# Substitutions in a nanobody designed against an HPF/RaiA family protein

The target was an HPF/RaiA family ribosome-associated protein from Betaproteobacteria.

Target sequence: MQILFKSRHPDAALMREAVERRVRFALRRLKALVPRADVQLADVNGPRGGLDKRCQIELRTDGAGSVVVSSAAKDWRTALDEALARAARHVLRTMRRATPARRPRRNPPALEA

Starting nanobody, numbered sequentially rather than by an antibody scheme: EVQLQASGGGLVQPGGSLRLSCAASGITDDIGFMSWYRQAPGKQREVVATIFAGIPLYYQDSVEGRFTISRDMAKNTVYLQMNSLKPEDTAVYFCNAEVYGDEGVEYWGQGTQVTVSS

Computed backbone of the complex, before any changes:
Amino acid sequence: MQILFKSRHPDAALMREAVERRVRFALRRLKALVPRADVQLADVNGPRGGLDKRCQIELRTDGAGSVVVSSAAKDWRTALDEALARAARHVLRTMRRATPARRPRRNPPALEA
Amino acid sequence: EVQLQASGGGLVQPGGSLRLSCAASGITDDIGFMSWYRQAPGKQREVVATIFAGIPLYYQDSVEGRFTISRDMAKNTVYLQMNSLKPEDTAVYFCNAEVYGDEGVEYWGQGTQVTVSS
Repeated sequence: MQILFKSRHPDAALMREAVERRVRFALRRLKALVPRADVQLADVNGPRGGLDKRCQIELRTDGAGSVVVSSAAKDWRTALDEALARAARHVLRTMRRATPARRPRRNPPALEA
Repeated sequence: EVQLQASGGGLVQPGGSLRLSCAASGITDDIGFMSWYRQAPGKQREVVATIFAGIPLYYQDSVEGRFTISRDMAKNTVYLQMNSLKPEDTAVYFCNAEVYGDEGVEYWGQGTQVTVSS
């Protein structure tokens, strides 16, 4: 999976690694379906006049086009995670019949049968 | 370390409802995904529903429209509301949490039995 991070924030270079780790974590079960993720972060004015963080994510899928979502929150981690969740849900809903989203479980815990 | 305690199982008639709860305790700040799984006798454990960032990501086709996963972030608790229950839903239900990180660490709760029988 390729991850492109763009931000005009002065700290963009310092944020890149943390952003990429969060994207890889959130999308790790979808990496076969999503060869590329484009992430943009920006500061924006909120509806109440305070600064919010806005995250836009474009997920590029094999043969199914792109999913673009945007989310805003008080901090960049929340904005990123919400955008990732919404984007992943769109991909899963679009491709759920063609690609299983489950992960096998091994060595289950003890049961009260 | 995360500890998960599942509850809310029981015996119910077809068409009935149950709400499963899974309380997370310990170091819960880095929980990313939470899921419900189920295992019927003689069958492999299967994922029922998954939630991330408070947003449901996935439902198994057989439960979509009948089951709802949700998470109370303040209580660190995930729920599975199960409506219109069928005998085929009879299983031990497990909650699972995946902790944020490069390697991914998973924690499992003890199962809770759900039995749907007339």

All structures and effects on binding reported here were computed, and none was measured in an experiment.

1. The first mutant combined F52L/A53G in CDR2. In the starting template, F52 lay against target residues A26, D81 and A85, and A53 against D81. This mutant was far less likely to bind, by the model. No reliable pose was found. Losing the ring may have left a gap over the target's helices, and glycine may have loosened the loop, but the effects could not be separated.

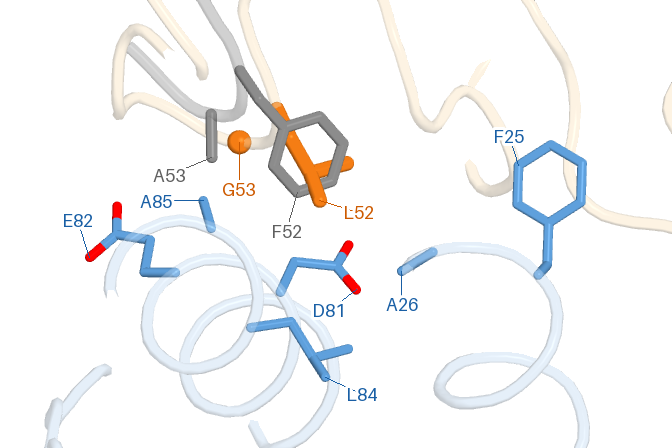
F52L/A53G near target F25, A26, D81 and A85, with old side chains in gray, new ones in orange and target residues in blue. In every panel, a dashed line is a polar contact in that particular model; the discussion ignores those that don't recur across predictions.

2. F33V altered a CDR1 residue whose ring rested on target F25 and A26. The substitution was predicted to weaken binding. Valine kept the contact with F25 but lost A26, probably because its short, branched side chain could not cover the same stretch of helix.

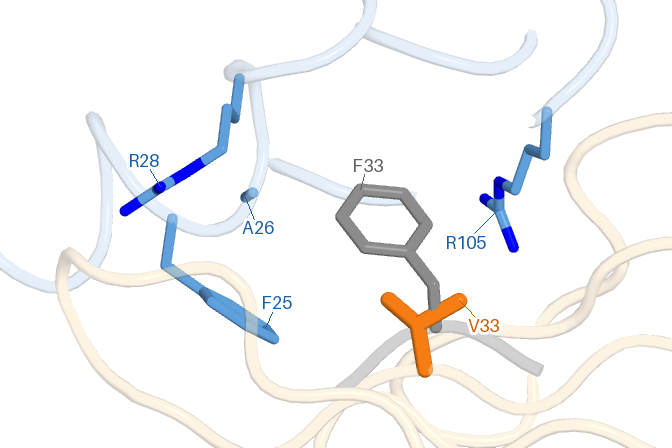
F33V with target F25, A26 and R28.

3. F52Y added a hydroxyl to the CDR2 ring that touched target A26, D81 and A85. Predicted binding improved, and this mutant became the template. Y52 retained those contacts, reached target F25 and formed a hydrogen bond with D81, while binder I55 gained contact with target E82. Tyrosine appeared to suit this mixed surface, offering a ring to the nonpolar residues and a hydrogen-bond donor to the carboxylate.

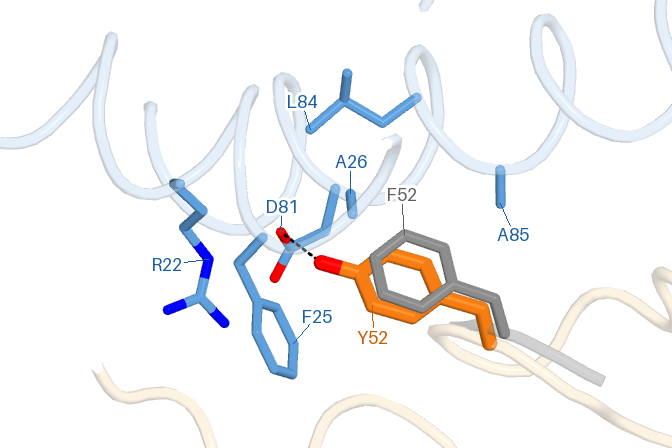
F52Y with target F25, A26, D81 and A85.

4. Y52L replaced the tyrosine that spanned target F25, A26 and A85 and hydrogen-bonded to D81. Predicted binding fell sharply. Leucine touched only A85, and the pose shifted. Some contacts appeared, including a hydrogen bond from the binder's D29 backbone to target R22, but the salt bridges from binder D30 to target R77 and from binder E98 to target R29 broke. Hydrophobicity alone was evidently insufficient, and the reach of a flat ring probably held the binder in register.

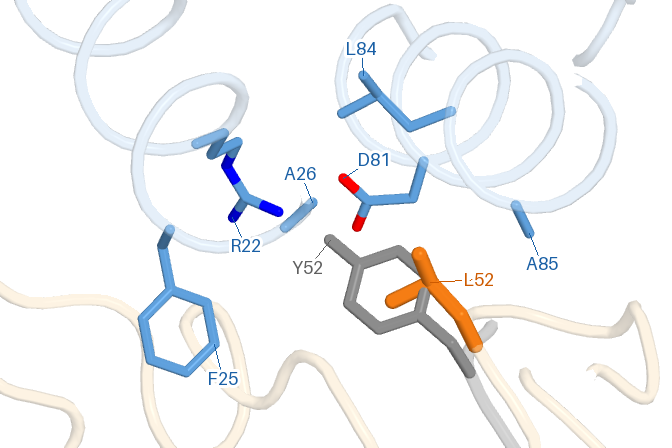
Y52L with target R22, F25, A26, D81 and A85.

5. Y52R put a long, positively charged side chain in place of the ring that lay on target F25, A26 and A85 and bonded to D81. The model rated this mutant much less likely to bind. It yielded no dependable pose. Although arginine could in principle pair with D81, it probably fitted the nonpolar patch poorly, and it brought positive charge to a face already rich in arginines.

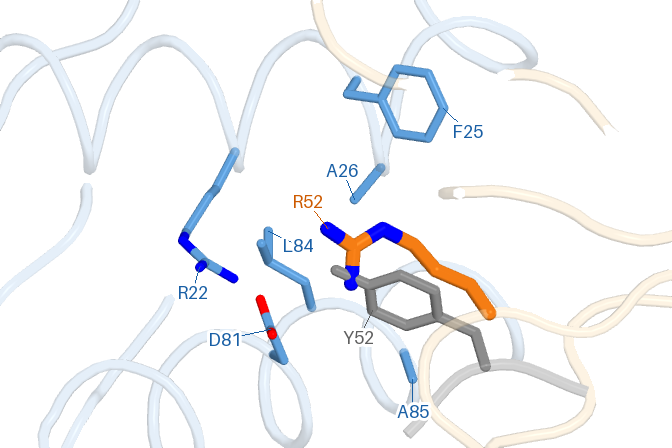
Y52R with target R22, F25, A26, D81 and A85.

6. G101N introduced a side chain at a CDR3 position that only grazed target F25. Predicted binding was essentially unchanged, and the template was kept. N101 made marginal contact with target R21, and the binder's framework residue W108 exchanged target L111 for P109. Position 101 seemed too peripheral for an amide to matter.

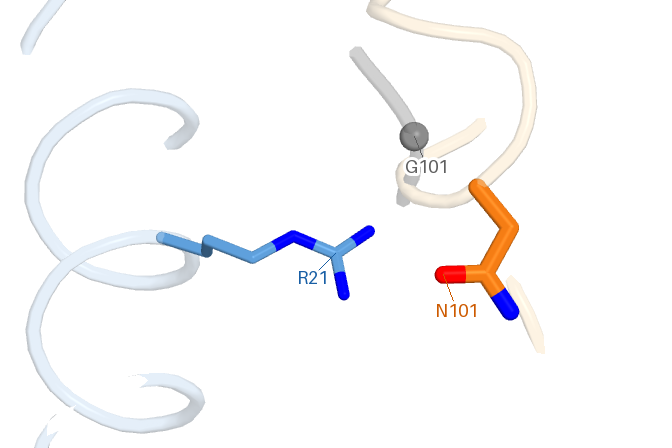
G101N with target R21.

7. Y52L/E98D changed both the tyrosine bonded to target D81 and a CDR3 glutamate that formed salt bridges with target R28 and R29. The pair was predicted to weaken binding greatly. The complex could not be modelled with confidence. Aspartate preserves the charge with less reach, but Y52L had been very damaging alone, so any cost of E98D remained unknown.

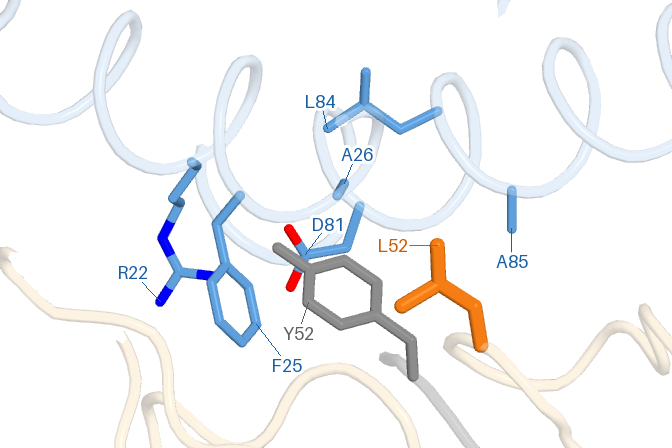
The Y52L substitution of this mutant with target F25, A26, D81 and A85.

8. E103Q removed the charge from a CDR3 residue at the edge of contact with target R28. It made no appreciable difference to predicted binding and was not retained. The pose shifted, a backbone hydrogen bond linked Q103 to R28, and binder W108 left target L111. These changes may have offset one another, and the charge at 103 appeared dispensable.

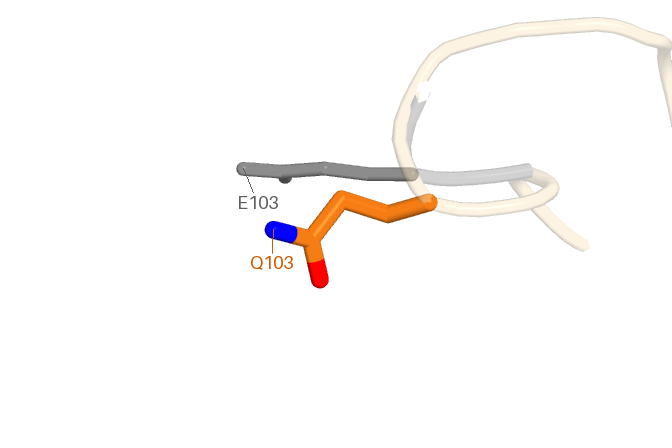
E103Q, with no target residue near enough to be drawn.

9. F33Y added a hydroxyl to the CDR1 ring lying on target F25 and A26. By the model, the mutant was less likely to bind. Y33 nevertheless kept both contacts, reached target R29 and hydrogen-bonded to the backbone of A26, while binder V47 gained target P104. The contacts did not explain the loss. One possibility is that burying the hydroxyl cost more than its hydrogen bond returned.

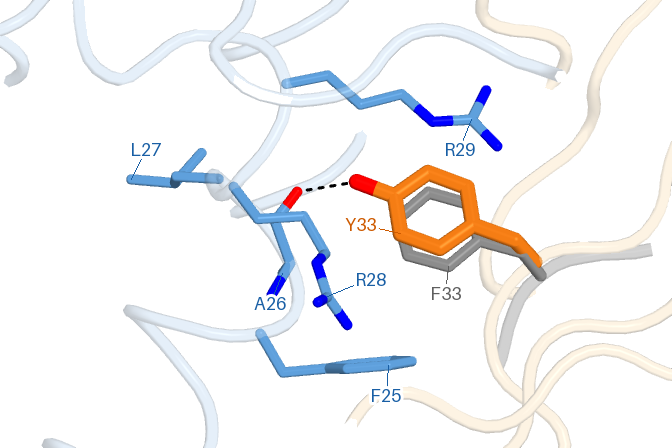
F33Y with target F25, A26, R28 and R29.

10. D30S/F33Y paired that tyrosine, again replacing the phenylalanine on target F25 and A26, with a serine in place of the CDR1 aspartate that formed a salt bridge with target R77. Predicted binding was greatly reduced. S30 held no stable contact, while Y33 again bonded to the A26 backbone. Binder Y100 gained hydrogen bonds to target R22 and D81 but lost R21. Since F33Y alone had cost less, removing the acid at 30 probably added to the damage.

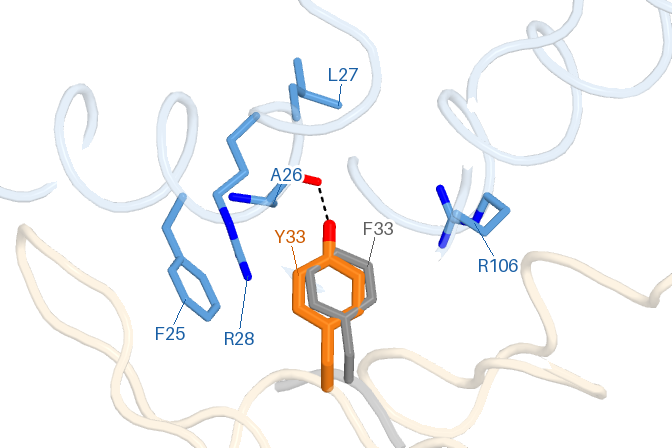
The F33Y substitution of this mutant with target F25, A26 and R28.

11. D30E/P56L lengthened the acid paired with target R77 and replaced a CDR2 proline that only brushed target R89. Together they were predicted to strengthen binding, and both entered the template, which already carried F52Y. E30 formed salt bridges with target R22 as well as R77, despite approaching the like-charged D81, and L56 packed against R89. Binder Y100 lost contact with target R21. The glutamate's reach and the leucine's nonpolar surface were both plausible contributors, but neither substitution was tested alone.

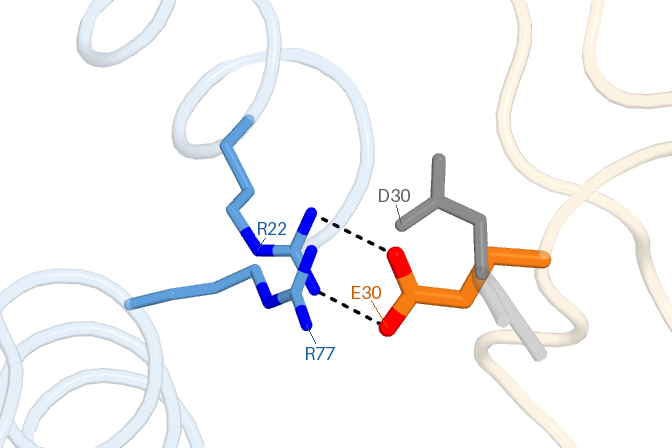
The D30E substitution of this mutant with target R22 and R77.

12. Y52L/G104S exchanged the tyrosine over target F25, A26, D81 and A85 for leucine, and added a side chain to a CDR3 glycine lightly touching target F25 and R28. The mutant was far less likely to bind, according to the model. No trustworthy pose emerged. The result matched the earlier leucine mutants at 52 and revealed little about G104S.

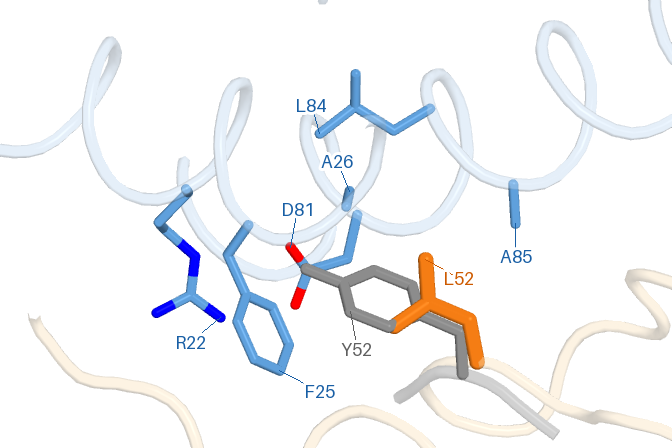
The Y52L substitution of this mutant with target F25, A26, D81 and A85.

13. Y52E/E103R placed an acid at the position bonded to target D81 and reversed the charge of the CDR3 residue bordering target R28. Predicted binding dropped steeply. The model could not place the binder reliably. E52 would lack the ring and face a like charge in D81, while R103 could be repelled by R28. Either might have contributed, although every other nonaromatic replacement at 52 had also fared badly.

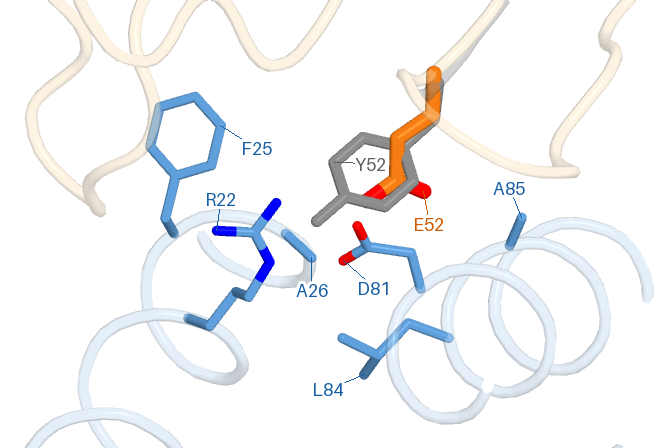
Y52E laid onto the template's pose, with target F25, A26, D81 and A85.

14. G101S gave a small polar side chain to the CDR3 glycine that skimmed target F25. Predicted binding stayed about the same, and the glycine was kept. S101 made only faint contact with target F25 and R28. As with asparagine, the side chain seemed to find little to engage.

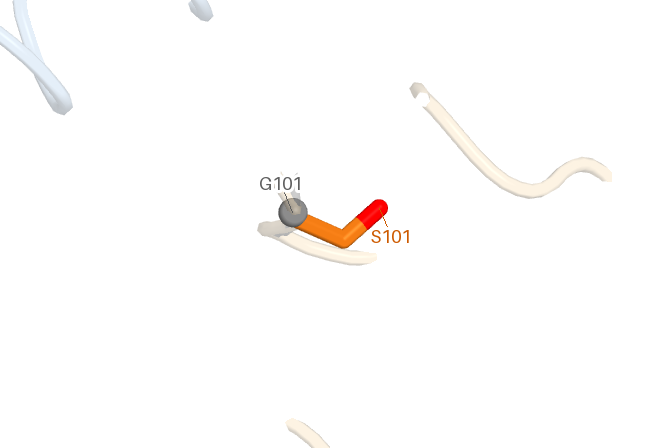
G101S, with no target residue close enough to be shown.

15. I55V/Y59H altered CDR2, where I55 lay on target E82 and A85 and Y59 was linked to target R96 by a backbone hydrogen bond. The model found this mutant about as likely to bind as the template, which remained in place. V55 preserved the isoleucine's contacts. H59 lost the bond and only grazed target R89, and binder L57 lost contact with R89. Valine was apparently large enough at 55, and the lost interactions may have been minor.

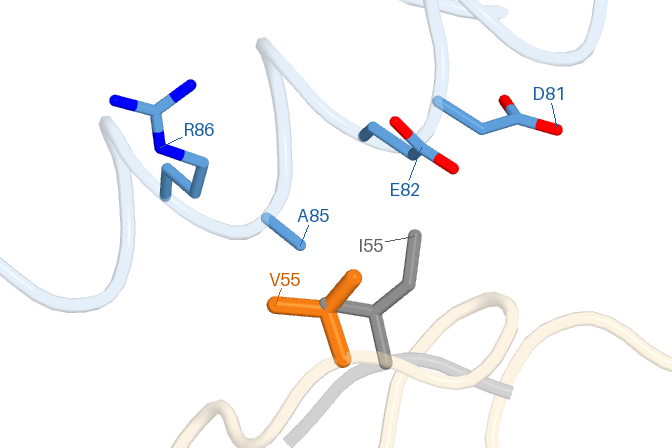
The I55V substitution of this mutant with target D81, E82, A85 and R86.

16. F33I/E98Y replaced the CDR1 ring on target F25 and A26 together with the CDR3 glutamate that touched F25 and paired with target R28 and R29. A large reduction in binding was predicted. There was no credible pose to inspect. Isoleucine may have shared valine's poor coverage at 33, and tyrosine at 98 could not form salt bridges, but the loss could not be apportioned between them.

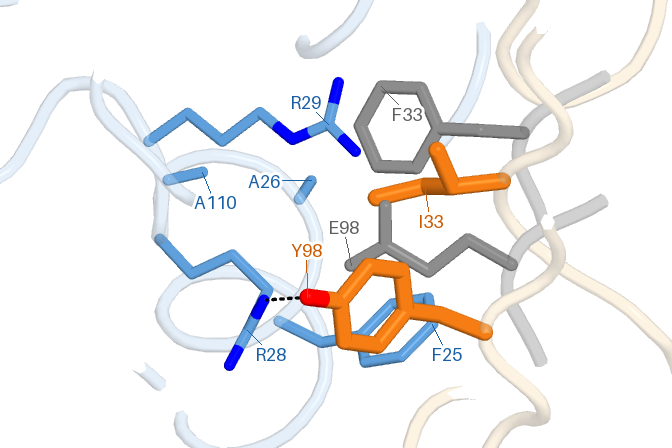
F33I/E98Y with target F25, A26, R28 and R29.

17. L57Y put an aromatic residue at a CDR2 position in contact with target A88, R89 and L92. The mutant was more likely to bind, by the model, and became the template. In a shifted pose, Y57 lay on target A85, A88 and L92 and hydrogen-bonded to the backbone of A26. Binder I55 gained target D81, binder Y58 gained target L92, and binder E103 gained a backbone hydrogen bond with target R28. The tyrosine probably helped by spanning the helices, with its ring on one and its hydroxyl reaching the other.

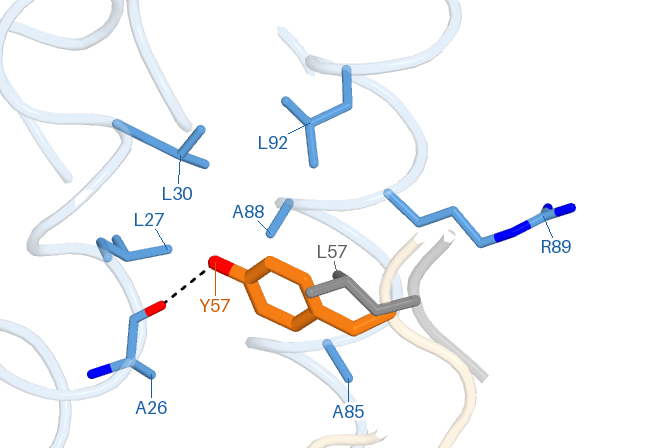
L57Y with target A26, A85, A88, R89 and L92.

18. A53F/V99F enlarged a CDR2 alanine touching target D81 and a CDR3 valine that made only glancing contact with target F25. Predicted binding was little changed, and neither substitution was adopted. F53 lay against target R22 instead, while F99 remained marginal. Binder E30 no longer sat close to target D81, but the backbone bond between binder E103 and target R28 disappeared. The added bulk seemed to be accommodated without net benefit.

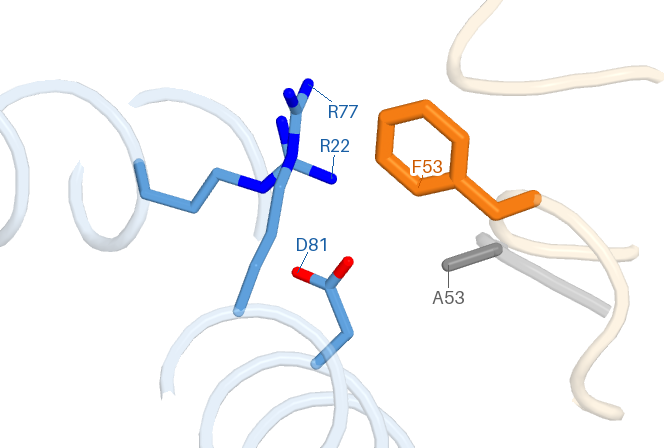
The A53F substitution of this mutant with target R22, R77 and D81.

The best design was mutant 17, which carried D30E/F52Y/P56L/L57Y. Its interface was modelled with confidence, and it was far more likely to bind than the starting nanobody, by the model.

Final sequence: EVQLQASGGGLVQPGGSLRLSCAASGITDEIGFMSWYRQAPGKQREVVATIYAGILYYYQDSVEGRFTISRDMAKNTVYLQMNSLKPEDTAVYFCNAEVYGDEGVEYWGQGTQVTVSS

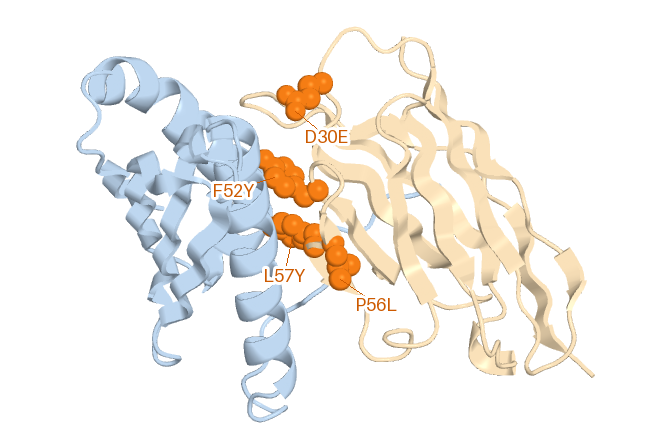
The whole final complex, with the target in pale blue, the binder in pale orange and side chains that differ from the start as orange spheres.

Overall, the predictions favored aromatic side chains over the helical patch formed by target F25, A26, A85, A88 and L92. Binder position 52 did best with tyrosine, which covered F25, A26 and A85 and bonded to target D81. Tyrosine also outperformed leucine at binder position 57, whereas position 33 preferred phenylalanine to both valine and tyrosine. A hydroxyl was therefore useful only at particular sites, and an extra hydrogen bond did not guarantee better predicted binding.

Around this patch, the favored design met the target's arginines with acids. Binder E30 paired with target R22, binder E98 with target R28 and R29, and binder E106 with target R29. The framework residues D61 and E64 engaged target R96, with E64 also reaching R89 and R93. Binder L56 on target R89 and binder Y100 on target R21, R22 and F25 added packing. The separate contributions of these residues were not established. Binder positions 53, 55, 59, 99, 101 and 103 each tolerated a substitution without predicted gain.

The predictions argued most strongly against aliphatic or charged residues at binder position 52, and also against shrinking or hydroxylating F33. Because the evidence came from double mutants, they argued more tentatively against removing the acids at binder positions 30 and 98.